Q: What are the two sequences?

A: The target is a DUF1284 domain-containing protein: MVKLRGHHLICLHFFKGKGYGKDFIDNISKVIEKARQSEIEIVDGTDDVCGAYPYNRDGFCTYSGNADQEVRRLDELAVKLLNVRNTVGWNHLKCRIPEIIEVWKEEACRDCDWNKTCFIE

The starting design is an 81-residue minibinder: SAYRLTRAELEMLERRYGHLSPRMRELAEQLRAANDRGDSDGIFDVMDDMYYYLEENHPEQVGLYAMMMMMMQPFFYLRNN

Computed backbone of the complex, before any changes:
């Protein structure tokens, strides 16, 4: 069962296979294919997208301080808007996302210059 | 279709990444140029190059960069539709 944190439930449906390193893109594509074929477990913190990073690096999705708080806020917002818990199917998400995407857009990126959160300290 | 970064997104990427090295400054300039042309494929090609540079030279920053790009893809796509 693929494990996904909240904001990945939305973002993976828009993944274009661009803007990332090739090995990471290949690994993310495998995660997406598995997520399409089985139930998805909704988790807190690091997930199978984070684990798709091909290099040995501590805490690829382990953020700290204000960045961690903001990413966790986005995870909680995604789960709330999607109205899901525990597990979910890919096609359920696909049907639900158009209904909530405008609210997600407004709440997730209130100021696109990222100055409010200073994701990176 | 011609997908673009907003001015705020472009300036944030320039501020955050454009000062890391002469190569990253060059990539940030290329990103701005592709964005000014409305060259969506060029924008993504430069973002790939920036990702690869960060992966090789500043691996501690790659996770947050990847998260930002993943977050921006829904907004980038929807803004242009």
């Amino acid at each position: 069962m693929v494990k996904l944190r909240g904001h990945h439930l939305i973002c993976l449906h828009f993944f274009k296979g661009k803007g990332y390193g090739k090995d990471f893109i290949d690994n993310i594509s495998k995660v997406i294919e598995k997520a399409r074929q089985s139930e998805i477990e909704i988790v807190d913190g690091t997930d199978d997208v984070c684990g798709a990073y091909p290099y040995n690096r501590d805490g690829f999705c382990t953020y700290s301080g204000n960045a961690d708080q903001e990413v966790r806020r986005l995870d909680e917002l995604a789960v709330k808007l999607l109205n899901v818990r525990n597990t979910v199917g890919w096609n359920h998400l696909k049907c639900r996302i158009p209904e909530i995407i405008e609210v997600w857009k407004e709440e997730a990126c209130r100021d696109c210059d990222w100055n409010k959160t200073c994701f990176i300290e | 279709s011609a997908y673009r970064l907003t001015r705020a997104e472009l300036e944030m990427l320039e501020r955050r990444y454009g000062h890391l090295s002469p190569r990253m400054r060059e990539l940030a300039e290329q990103l701005r140029a592709a964005n000014d042309r409305g060259d969506s494929d060029g924008i993504f090609d430069v973002m790939d190059d920036m990702y690869y540079y960060l992966e090789e030279n500043h691996p501690e920053q790659v996770g947050l960069y990847a998260m930002m790009m993943m977050m921006m893809q829904p907004f980038f796509y929807l803004r242009n539709n």

Q: Where do they meet?

A: The binder's third and fourth helices cover the target's Lys18 to Gly21 loop, its aromatic loop residues Tyr53, Tyr55, Phe60 and Tyr63, and a helical surface including Cys11, Phe14, Trp104 and Trp114. All structures and outcomes here are computed predictions, plausible but never measured. Each trial mutates the best binder so far, called the parent sequence.

Q: Is the binder worse after A66E/F75Y?

A: Yes, it is predicted to bind worse. In helix 4, Ala66 lies against target Tyr20 and Phe60, and Phe75 against target Lys105 and Cys109. The mutant has no reliable pose. A charge among aromatic rings may be costly, but either mutation could be responsible.

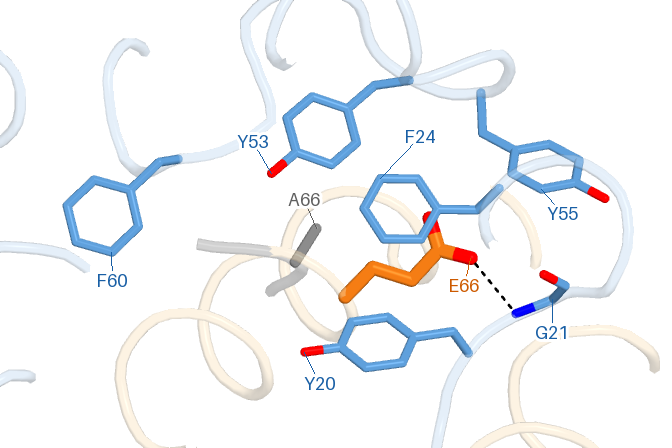
A66E near target Tyr20, Phe24 and Phe60, with the old side chain gray, the new one orange and target residues blue. In every panel, a dashed line is a polar contact in that particular model; some don't hold up in repeat predictions, and the text doesn't count them.

Q: Does F75M alone do anything to binding?

A: Not really, it is predicted to be neutral. Methionine keeps the contacts with target Lys105 and Cys109, suggesting that a ring is not essential here. Phe75 stays.

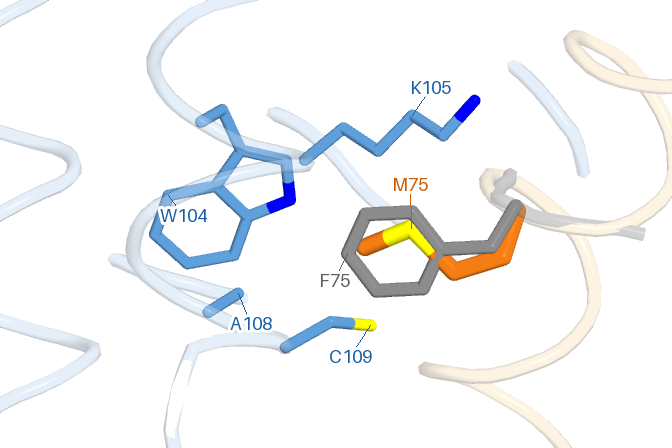
F75M beside target Trp104, Lys105, Ala108 and Cys109.

Q: Would Y51F count as affinity-maturing?

A: Yes, predicted affinity rises. This helix 3 ring still touches target Tyr20 and Gly21, and now also Phe24 and Tyr53. Losing the hydroxyl probably lets it settle among those aromatics. Y51F joins the parent sequence.

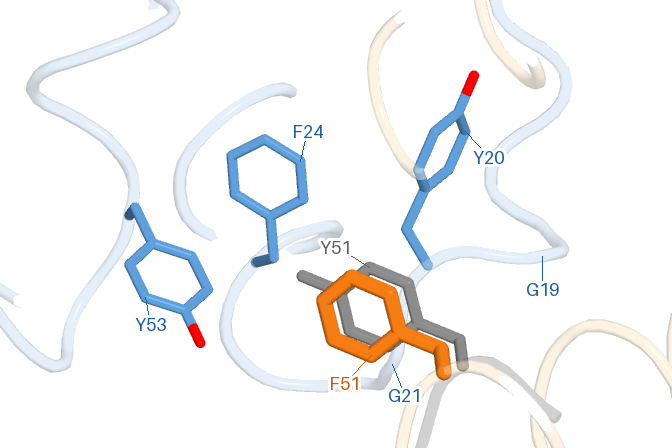
Y51F beside target Tyr20, Gly21, Phe24 and Tyr53.

Q: Does F44L/L78H make a worse binder?

A: Yes, the model expects weaker binding. Leu44 in helix 3 keeps phenylalanine's contact with target Lys18. In the binder's closing loop, however, the more polar His78 loses leucine's hold on target Ile101 and Lys105. That is a plausible cause, though it is not isolated.

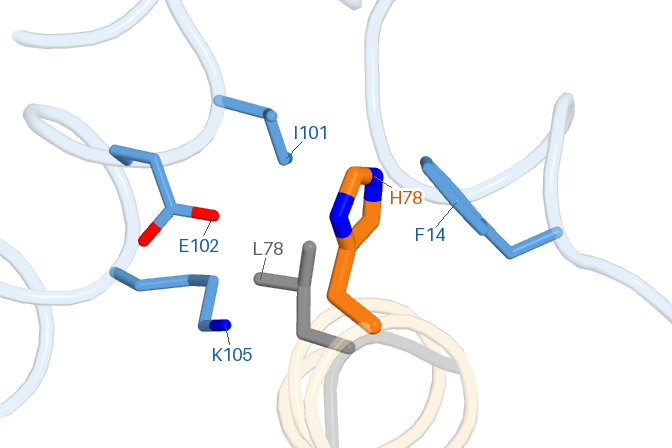
L78H near target Phe14, Ile101 and Lys105.

Q: Does V62M affect binding?

A: Yes, it weakens predicted binding. Val62 in helix 4 touches target Tyr53 and Phe60, whereas methionine keeps only Tyr53, and binder Ala66 loses target Tyr20. A compact side chain seems to fit better.

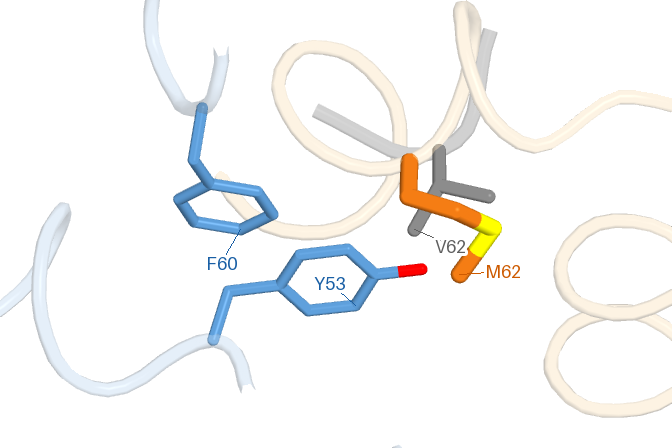
V62M beside target Tyr53 and Phe60.

Q: Would P74M mature affinity?

A: Yes, in the model it does. Pro74 in helix 4 contacts target Cys11 and Phe14; methionine keeps both and reaches Trp104. It probably fills this hydrophobic patch better, while restoring a backbone NH to the helix. P74M is carried forward.

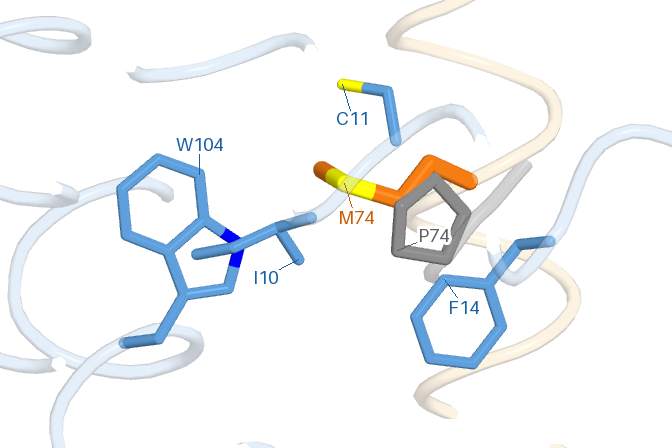
P74M among target Ile10, Cys11, Phe14 and Trp104.

Q: Is E55M/A66M worse than the parent sequence?

A: Yes, it is expected to bind worse. In helix 3, Met55 gives up glutamate's hydrogen bond to target Tyr53 but gains one involving backbone with target Arg57. Met66 presses on target Tyr20, Phe24 and Phe60, which alanine only grazes here, while binder Val62 loses Tyr53. Crowding is possible, but the contacts do not settle it.

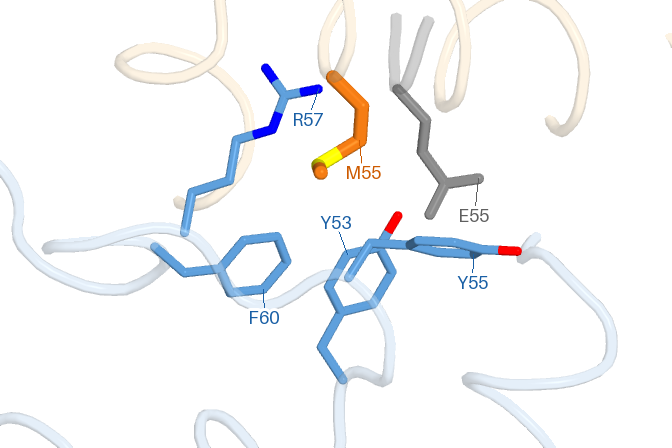
E55M beside target Tyr53, Tyr55, Arg57 and Phe60.

Q: Does E55M/L78A do anything to binding?

A: Yes, it strengthens predicted binding. Met55 rests on target Tyr55 and loses Tyr53. Ala78 keeps target Phe14 and Ile101 but releases Lys105, and binder Tyr77 gains Phe14, perhaps because alanine leaves it room. Neither mutation is isolated, though sharing E55M with the previous trial casts suspicion on A66M there. E55M and L78A are both kept.

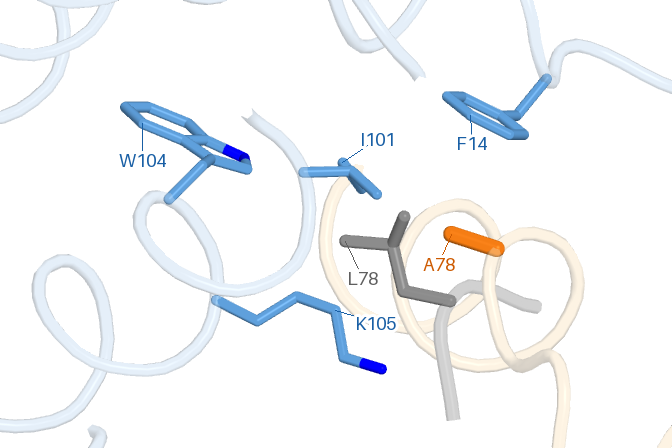
L78A near target Phe14, Ile101, Trp104 and Lys105.

Q: Is A8V/E9K an affinity-maturing change?

A: No, predicted affinity falls sharply. In helix 1, Val8 touches target Thr117 as alanine does. Glu9 only brushes that residue, while Lys9 meets target Cys118 and forms a salt bridge with Glu121. Elsewhere, binder Asp48, Phe75 and Tyr77 lose target Gly19, Ala108 and Phe14 respectively, so the peripheral gain may disturb the main interface.

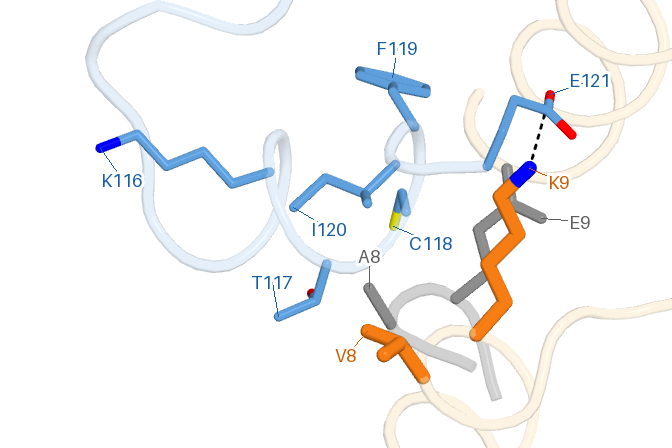
A8V/E9K beside target Thr117, Cys118 and Glu121.

Q: Is the binder worse after Y77M?

A: Yes, far worse in the prediction. Tyr77, late in helix 4, contacts target Phe14 and Lys16, while methionine retains only Lys16. Binder Ala78 also loses target Phe14 and Ile101, suggesting that the ring anchors this end.

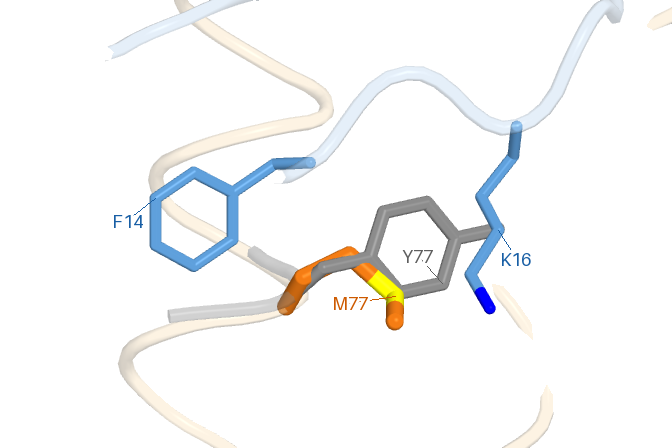
Y77M beside target Phe14 and Lys16.

Q: Does M12Q change binding at all?

A: Not really, the computed effect is neutral. Met12 in helix 1 hardly reaches target Thr117, whereas glutamine hydrogen-bonds to it. Binder Met71 and Phe75 lose target Trp114 and Ala108 respectively, which may offset that gain. Met12 stays.

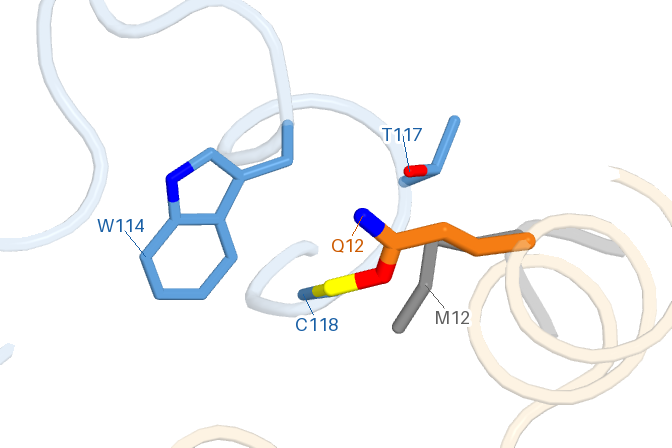
M12Q near target Trp114, Thr117 and Cys118.

Q: Would P59K/R79F mature affinity?

A: No, predicted affinity stays flat. Pro59 in helix 4 has no lasting target contact, while Lys59 makes a backbone hydrogen bond with target Asn56. In the closing loop, Phe79 trades arginine's salt bridge with target Glu121 for packing against Ile101, Glu102 and Lys105. The exchanges may cancel, and neither is kept.

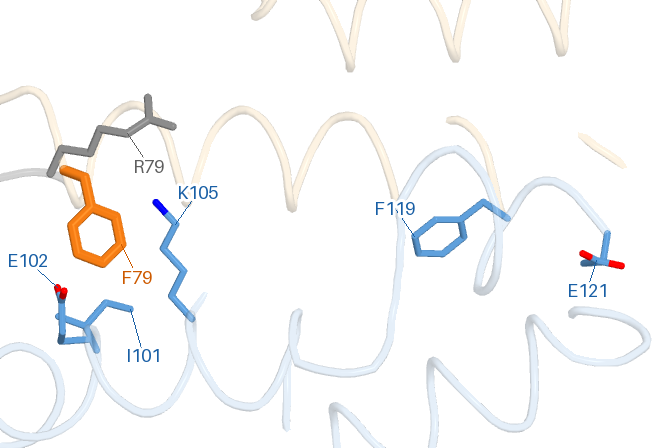
R79F near target Ile101, Glu102, Lys105 and Glu121.

Q: Does F44M/L64P leave a worse binder?

A: Yes, predicted binding is much weaker. Met44 still touches target Lys18, and Pro64 still touches target Tyr63, but binder Met70, Phe75 and Tyr77 lose target Leu12, Ala108 and Phe14 respectively. Proline could distort helix 4, although F44M may contribute too.

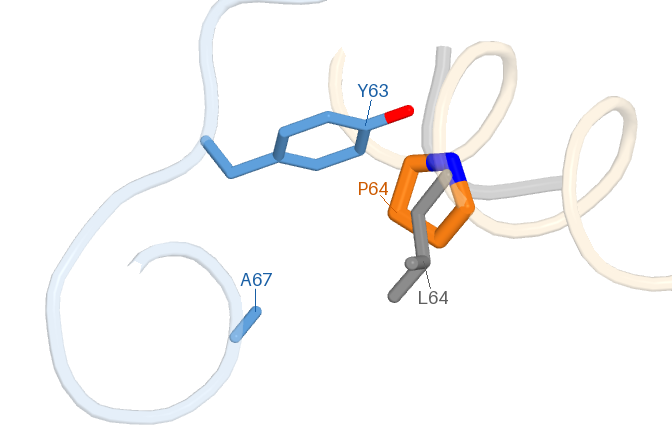
L64P beside target Tyr63 and Ala67.

Q: Does D48S/Q61L do anything to binding?

A: Yes, it is predicted to strengthen it. Asp48 in helix 3 hydrogen-bonds to the target backbone from Gly19 to Gly21; serine keeps the bond to Tyr20 and the packing on Gly19. Position 61, in helix 4, makes no steady contact either way. Binder Met55 and Val62 regain target Tyr53. Serine may be easier to bury than a charge, but the credit cannot be divided. Both enter the parent sequence.

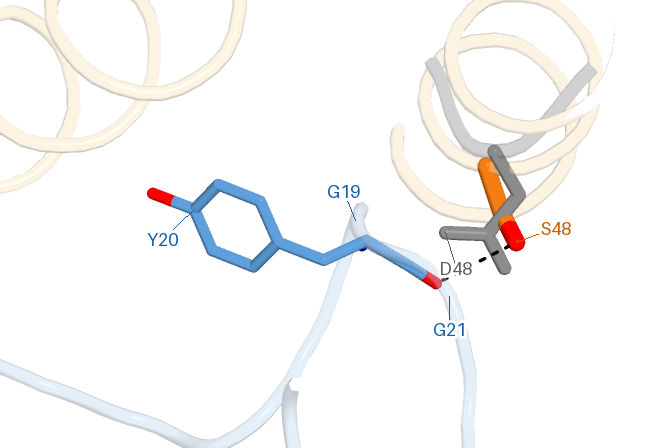
D48S beside target Gly19, Tyr20 and Gly21.

Q: Would Q73W be considered affinity-maturing?

A: No, it badly erodes predicted affinity. Gln73 in helix 4 hydrogen-bonds to the backbone of target Lys18. Tryptophan replaces that bond with packing against target Lys16 and Lys18, and is probably too bulky for a spot suited to a slim polar group.

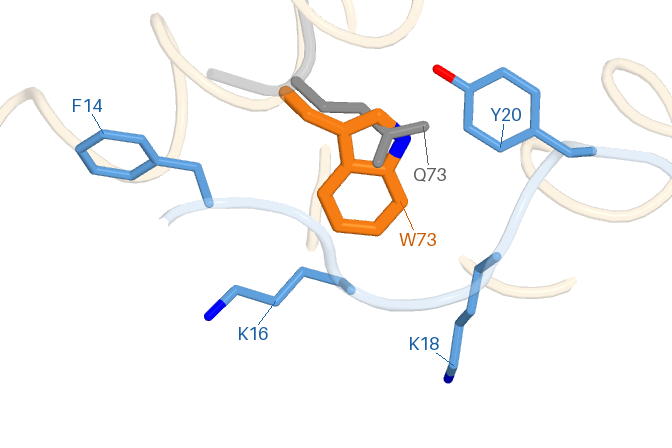
Q73W near target Phe14, Lys16, Lys18 and Tyr20.

Q: Is the binder worse after F44N/L64W?

A: Yes, it is expected to bind far worse. Asn44 keeps target Lys18 and Gly19, though with less nonpolar surface. Trp64 extends beyond target Tyr63 to Ala67 and Val71, while binder Val62 loses target Phe60. The large ring may shift helix 4, but either mutation could be to blame.

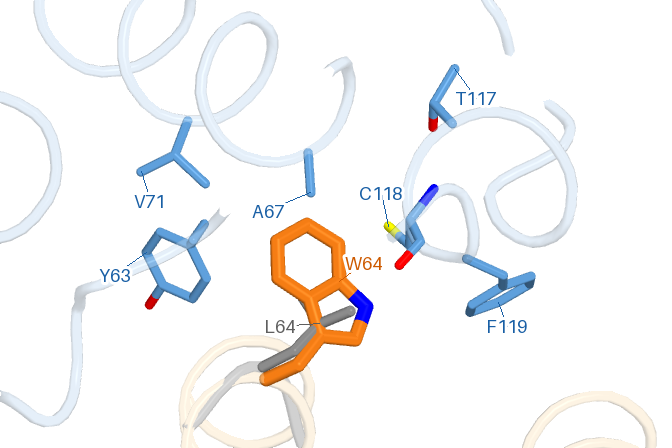
L64W near target Tyr63, Ala67 and Val71.

Q: Does V62F/M72N affect binding?

A: Yes, it weakens it in the model. Phe62 keeps target Tyr53 and Phe60, while Asn72, also in helix 4, loses methionine's faint contact with target Trp114. Binder Ala66 and Met69 lose target Tyr20. As with V62M, extra bulk may displace the helix, though M72N could also matter.

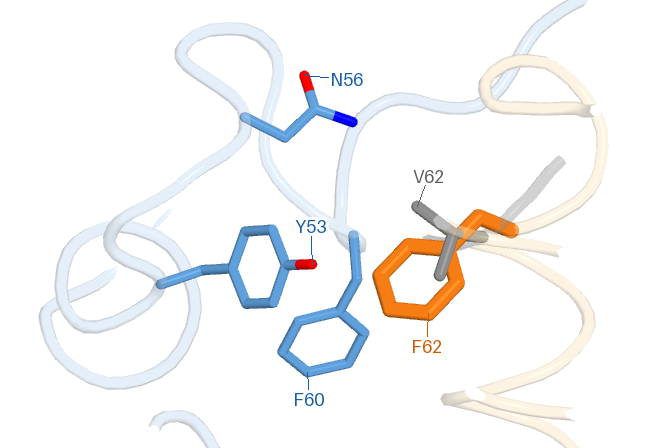
V62F beside target Tyr53, Asn56 and Phe60.

Q: Would M71V mature affinity?

A: No, predicted affinity drops. Met71 in helix 4 lies against target Trp104 and Trp114, whereas valine only skims target Cys11. It is probably too short to reach the tryptophans, and its branching suits a helix less well. Met71 stays.

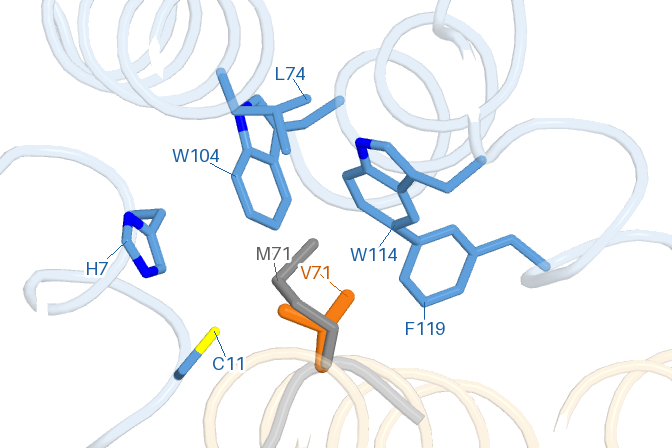
M71V near target Cys11, Trp104 and Trp114.

Q: Which design is best overall?

A: The one carrying D48S/Y51F/E55M/Q61L/P74M/L78A. It has a confidently modelled interface and is predicted to bind far better than the start.

Its sequence is: SAYRLTRAELEMLERRYGHLSPRMRELAEQLRAANDRGDSDGIFDVMSDMFYYLMENHPELVGLYAMMMMMMQMFFYARNN

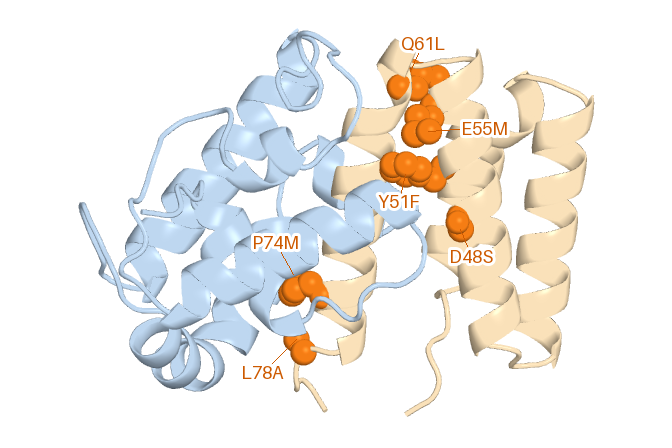
The final complex, with the target pale blue, the binder pale orange and side chains that differ from the start as orange spheres.

Q: What does this target want from a binder?

A: The predictions favor fitted hydrophobic packing from helices 3 and 4. Binder Phe51 suits target Tyr20, Phe24 and Tyr53. Long, flexible methionines at binder positions 71 and 74 reach target Trp104, and the Tyr77 ring holds target Phe14. Position 75 accepts phenylalanine or methionine, while position 62 appears to need something compact, like valine.

Along the target's Lys18 to Gly21 loop, they favor neutral hydrogen bonding from binder Gln73 and, less certainly, Ser48. Support for binder Phe44, Met55, Leu61, Leu64, Ala66 and Ala78 comes only from paired mutations.

They argue against bulk at binder positions 62 and 73, shortening 71 and removing the ring at 77. More tentatively, avoid charge or bulk at 66 and proline or tryptophan at 64. New polar contacts at the rim bring no predicted gain in these trials, where they come with lost packing in the main interface.